# Designing an antibody Fv against a Yersinia fimbrial protein

Our target is a fimbrial protein from Yersinia.

Target sequence: MMIRGIKRYAGVSLLFLSMALPPEAGAATSDTATIEVTLINNQPTCSLGFNGSNAASLNYDLGVISDGRKTHAPFTVDITCQGNTPVKTALKAKNQNGSLVAGNDIMVLPIDGNAGSSGPLLWLENNGKSVMLTGNDTDAFCIQTGINNSCHLSPVTEVSTSDPRGQISATIRFDVVYPA

Starting Fv, numbered sequentially along each chain: VH: EVKLHQSGAELVNPGASVKISCKAPGYETPSYYMEWVKQRPGHGLEWIGEINTYSGRTNYNEKFKDKATFTADTSSNTAYMQLSSLTSDDSAVYYCAKLRDHYWGQGTTVTVSS VL: DIELTQSPSSMYASLGERVTITCKASQDIDEVLNWFQQKPGKSPKTLIYHAKFLFDGVPSRFSGSGSGQDYSLIISSLEFEDMGIYYCLQGVETPLTFGGGTKLELK

All structures and outcomes here come from computational prediction, so real binding may differ.

## Trial 1: Heavy-chain E50W

We begin in CDR-H2 with heavy-chain E50W, which is strongly disfavored by the calculation. The glutamate forms a salt bridge with target R69, and with tryptophan there is no reliable bound structure to inspect. We probably pay both for losing the charge and for adding a bulky ring. The starting design remains the current lead.

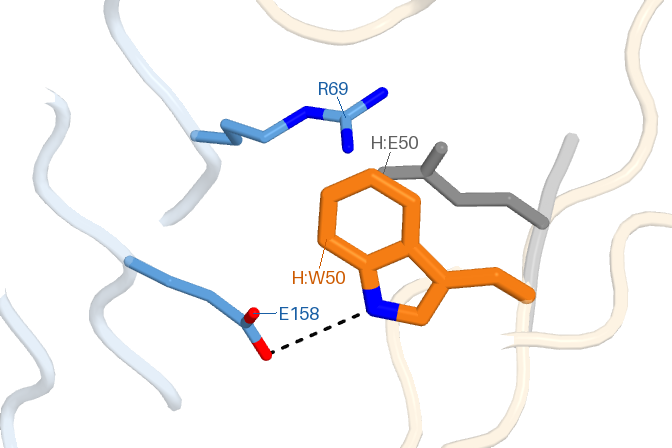
Heavy-chain E50W near target R69 and E158, with the old side chain gray, the new one orange and target residues blue. These views use one predicted model apiece and draw its polar contacts as dashes; the text counts only contacts that most of the models share.

## Trial 2: Light-chain D30Y

Next comes light-chain D30Y, in CDR-L1, and it is predicted to strengthen binding greatly. Aspartate rests against target P74 alone, while tyrosine lies along H72, A73 and P74. A broad aromatic face plausibly covers this loop better than a small charged group can. The gain comes despite a lost salt bridge between light-chain E93 and target K70, and this design becomes the current lead.

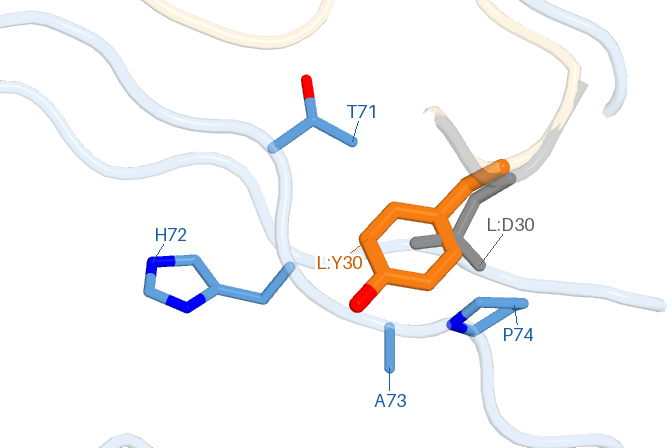
Light-chain D30Y beside target T71, H72, A73 and P74.

## Trial 3: Heavy-chain P30G

Heavy-chain P30G, in CDR-H1, is predicted to be neutral. Proline only grazes target D105, and so does glycine. We trade a rigid residue for a flexible one, apparently with little contact at stake, so the current lead keeps its proline.

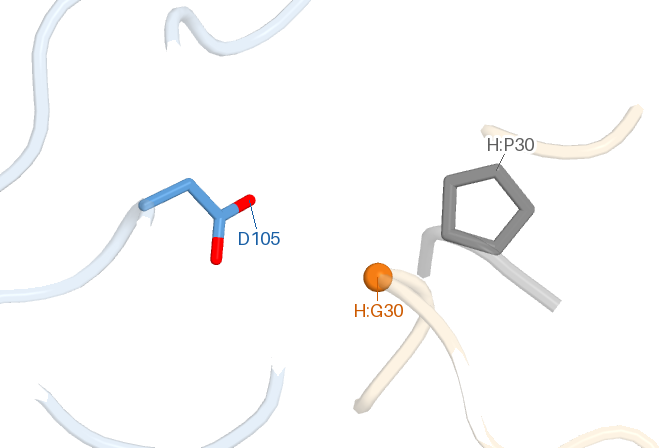
Heavy-chain P30G near target D105.

## Trial 4: Light-chain F53N

What about light-chain F53N, in CDR-L2? It is predicted to be harmless, though no improvement. Phenylalanine leans on target N127, which the smaller asparagine hardly reaches, and light-chain Y49 also loses its contact with target K129. This packing seems to contribute little. We stay with the current lead.

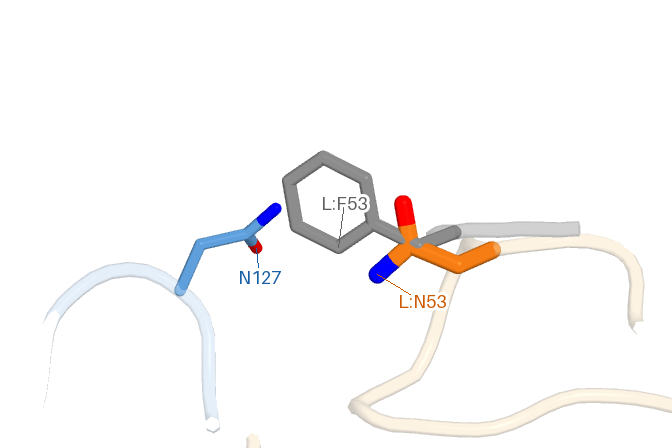
Light-chain F53N beside target N127.

## Trial 5: Heavy-chain Y32K

Back in CDR-H1, heavy-chain Y32K leaves predicted binding about the same. Tyrosine sits against target A102 and I106 and hydrogen-bonds to the backbone of G103. Lysine gives that up and forms a salt bridge with target D105. Either the two arrangements are worth about the same, or neither matters much. The change is not kept.

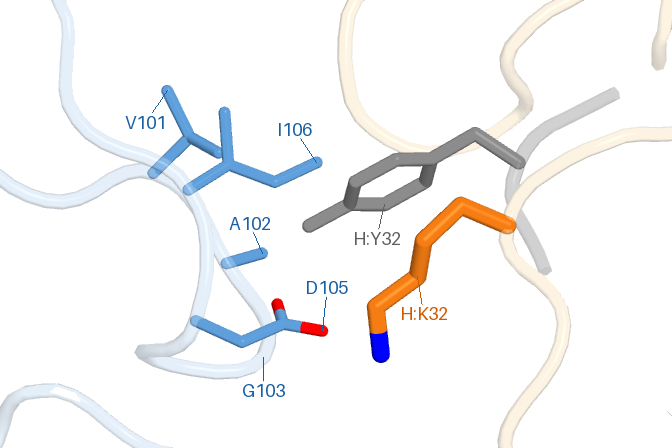
Heavy-chain Y32K with target A102, G103, D105 and I106.

## Trial 6: Heavy-chain R57W

For heavy-chain R57W, in CDR-H2, the predicted effect is strongly negative. Consider how much this arginine does on the target: it forms salt bridges with E158 and D163, hydrogen-bonds to S160 and the S118 backbone, and packs against L121 and E158. With tryptophan, the placement of the antibody becomes uncertain. A rigid, neutral ring presumably cannot replace a long, positive side chain among these acids, so we keep arginine.

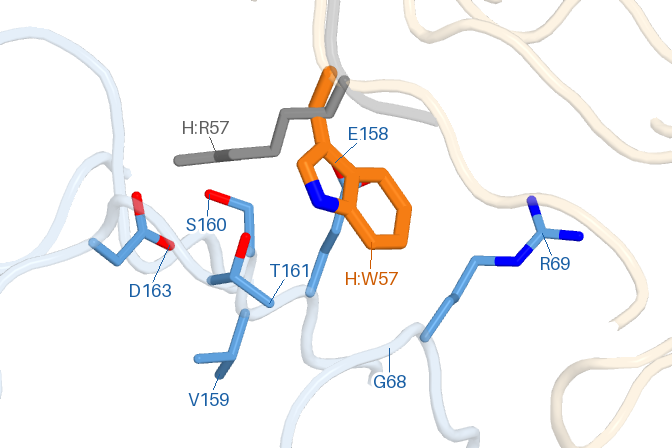
Heavy-chain R57W near target E158, S160 and D163.

## Trial 7: Heavy-chain E50D

Now we take heavy-chain E50D, and the calculation favors it. Aspartate preserves the salt bridge with target R69 using a side chain one carbon shorter. It also sits near the like-charged target E158, while packing is lost between heavy-chain Y33 and target R69, and between heavy-chain R57 and target E158. Those contacts don't explain the gain, though the shorter acid may simply fit better. This is now the current lead.

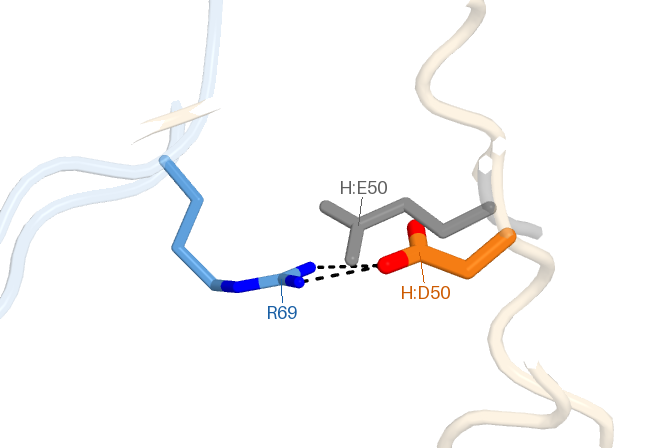
Heavy-chain E50D beside target R69.

## Trial 8: Light-chain V92P

Moving to CDR-L3, light-chain V92P is predicted to weaken binding. Valine packs against target T71, and its backbone hydrogen-bonds to both the backbone and the side chain of that threonine. Proline retains the packing and the backbone pairing but loses the bond to the side chain. Its ring removes the amide hydrogen and restricts the loop, either of which could be responsible. The current lead stands.

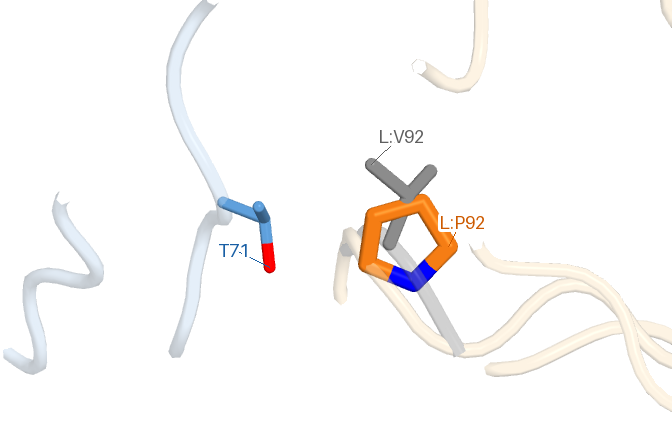
Light-chain V92P beside target T71.

## Trial 9: Heavy-chain Y33F and D50Q

Here we have two heavy-chain changes, Y33F in CDR-H1 and D50Q in CDR-H2, and together they are predicted to be highly deleterious. Phenylalanine packs against target W123 and E158, but lacks the hydroxyl that hydrogen-bonds to E158. Glutamine reduces the salt bridge with target R69 to a hydrogen bond.

Heavy-chain R57 also loses its salt bridge to target E158, and some new packing elsewhere does not compensate. A weakened polar network is the likely cause, but we cannot divide the blame between the changes. Neither is kept.

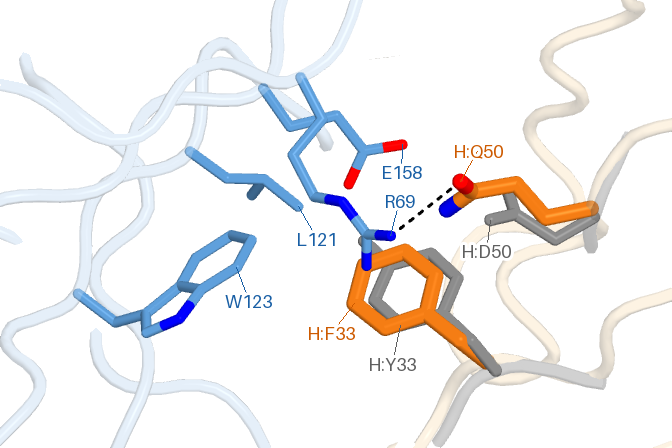
Heavy-chain Y33F and D50Q with target R69, L121, W123 and E158.

## Trial 10: Heavy-chain Y32F

With heavy-chain Y32F, the predicted effect is negligible. In the current lead, tyrosine touches target A102, G103, D105 and I106, and hydrogen-bonds to D105 and the A102 backbone. Phenylalanine holds no consistent contact with the target. So a residue can look busy and still appear dispensable. With nothing gained, tyrosine stays.

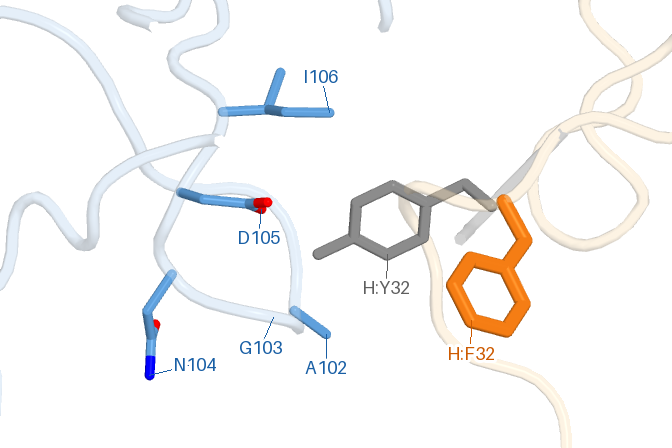
Heavy-chain Y32F near the target loop from A102 to I106.

## Trial 11: Light-chain T94S

Light-chain T94S, in CDR-L3, is predicted to be very harmful. Serine preserves both of threonine's hydrogen bonds to the backbone of target R69, but no longer packs against that residue. Chemically, all we remove is a methyl group. It may fill a snug space or steady the loop, although that is an inference from a small visible difference. We retain threonine.

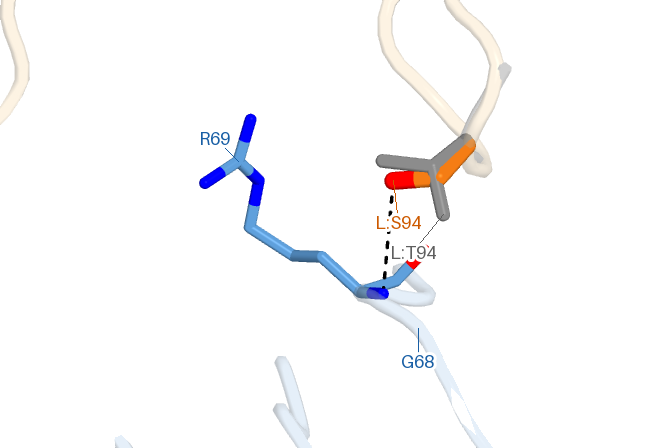
Light-chain T94S beside target G68 and R69.

## Trial 12: Heavy-chain N59D and light-chain V32L

We next combine heavy-chain N59D, in CDR-H2, with light-chain V32L, in CDR-L1. The calculation strongly disfavors the pair. Asparagine hydrogen-bonds to target E158, whereas aspartate loses that bond and only brushes target G68 and R69. Leucine packs against target T71, which valine scarcely touches.

Among other shifts, heavy-chain R57 loses a hydrogen bond to the backbone of target E158. Replacing a hydrogen-bond donor with an acid near that glutamate is a plausible problem, but neither change is tested alone. The current lead keeps both original residues.

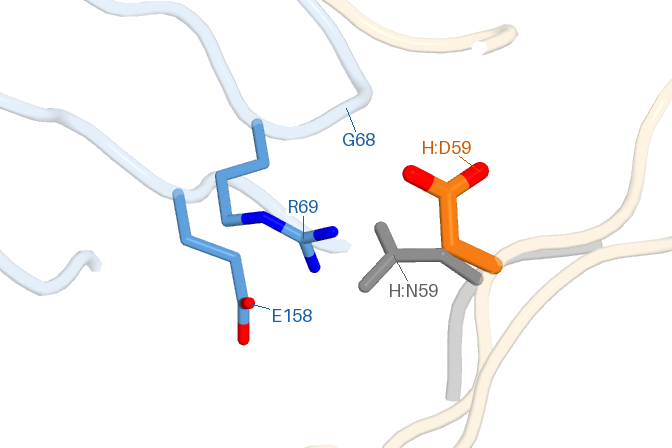
Heavy-chain N59D near target G68, R69 and E158.

## Trial 13: Heavy-chain Y32N

The calculation is indifferent to heavy-chain Y32N. The small, polar asparagine gives up tyrosine's packing and hydrogen bonds along the target loop from A102 to I106, and finds no lasting replacement. Nearby, heavy-chain Y33 gains packing against target R69. An aromatic ring appears unnecessary here, but the current lead is unchanged.

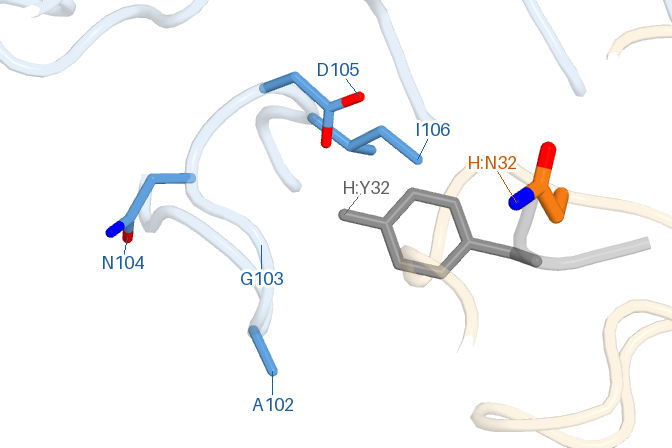
Heavy-chain Y32N near target A102, G103, D105 and I106.

## Trial 14: Heavy-chain Y32H

Heavy-chain Y32H is predicted to be neutral. Of tyrosine's contacts, histidine retains only the packing against target I106, while heavy-chain Y54 picks up contact with target A102. The interface seems to absorb these small rearrangements easily. We do not carry the change forward.

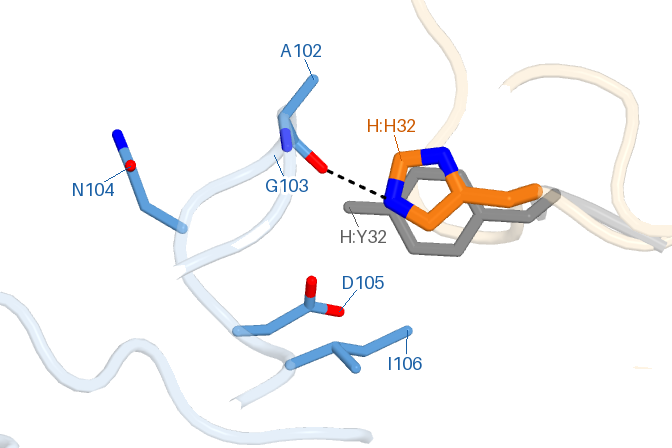
Heavy-chain Y32H with target A102, D105 and I106.

## Trial 15: Light-chain T94Y

Returning to CDR-L3, light-chain T94Y is predicted to weaken binding sharply. Threonine packs against target R69 and bonds to its backbone, but tyrosine yields no trustworthy model of the complex. Taken with serine, this suggests a closely fitted site, where a smaller side chain loses packing and a much larger one has no room. Threonine stays.

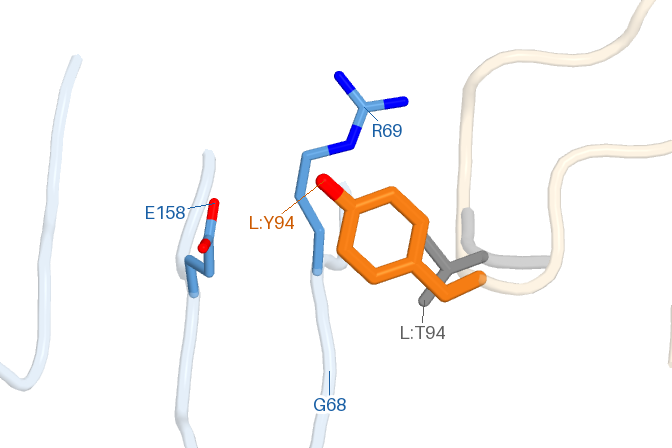
Light-chain T94Y near target G68, R69 and E158.

## Trial 16: Heavy-chain Y32K

We revisit heavy-chain Y32K, now with heavy-chain D50 in place, and it is predicted to be neither helpful nor harmful. Lysine replaces tyrosine's wider contacts with a salt bridge to target D105 and packing against I106. Since variants with no stable contact do equally well, that salt bridge probably adds little. We keep the current lead.

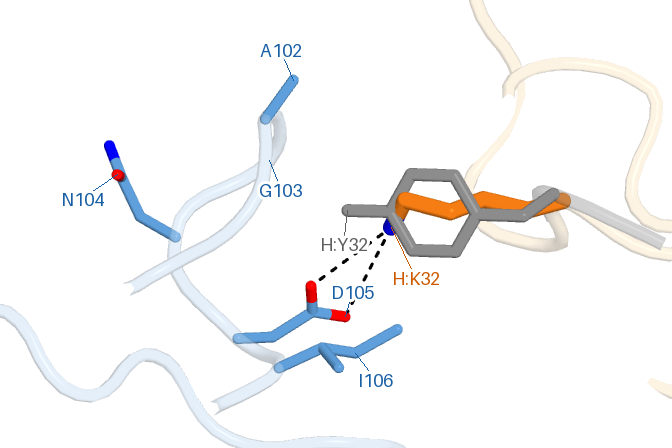
Heavy-chain Y32K beside target D105 and I106.

## Trial 17: Heavy-chain T29N and light-chain V92A

Heavy-chain T29N, in CDR-H1, comes together with light-chain V92A, in CDR-L3, and the pair is predicted to be beneficial. Threonine has no regular target partner, while asparagine hydrogen-bonds to target D105. Heavy-chain S31 also bonds to D105, and heavy-chain P30 settles against target A102 and G103, as heavy-chain Y32 leaves D105 and I106.

On the light chain, alanine loses valine's packing against target T71 but, unlike proline, preserves both hydrogen bonds. The rearranged CDR-H1 contacts may account for the gain, though we cannot credit either change alone. Both enter the current lead.

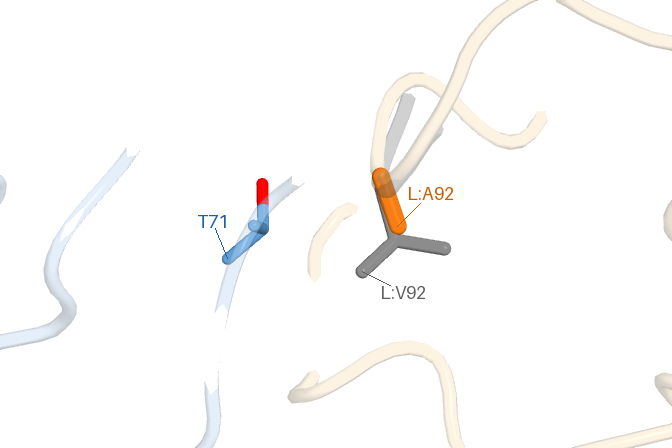
Light-chain V92A beside target T71.

## The resulting design

The best design overall carries heavy-chain T29N and E50D with light-chain D30Y and V92A. It is predicted to bind much better than the starting Fv, and its interface is modelled with confidence.

Final sequences: VH: EVKLHQSGAELVNPGASVKISCKAPGYENPSYYMEWVKQRPGHGLEWIGDINTYSGRTNYNEKFKDKATFTADTSSNTAYMQLSSLTSDDSAVYYCAKLRDHYWGQGTTVTVSS VL: DIELTQSPSSMYASLGERVTITCKASQDIYEVLNWFQQKPGKSPKTLIYHAKFLFDGVPSRFSGSGSGQDYSLIISSLEFEDMGIYYCLQGAETPLTFGGGTKLELK

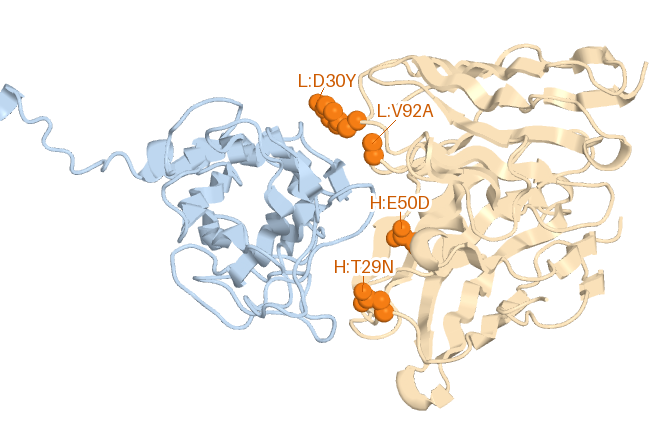
The whole final complex, with the target pale blue, the binder pale orange and side chains that differ from the start as orange spheres.

## What this target wants from a binder

First, the predictions favor matching the charges around target R69 and E158. That means an acid at heavy-chain 50, preferably aspartate, and arginine at heavy-chain 57 to reach target E158 and D163. Heavy-chain Y33 and N59 donate hydrogen bonds to E158 and look worth preserving, though each is changed only as part of a pair.

Second, they favor a close fit along the target stretch from R69 to P74: threonine at light-chain 94, a residue such as alanine that preserves the backbone hydrogen bonds at light-chain 92, and tyrosine's broad ring at light-chain 30, the largest predicted gain.

Heavy-chain 32 accepts varied chemistry, and heavy-chain 30 and light-chain 53 each tolerate the one substitution tried. Asparagine at heavy-chain 29, facing target D105, is favored alongside light-chain A92. Finally, the predictions argue against bulky aromatics at heavy-chain 50 and 57 or light-chain 94, against trimming that last position to serine, and against proline at light-chain 92.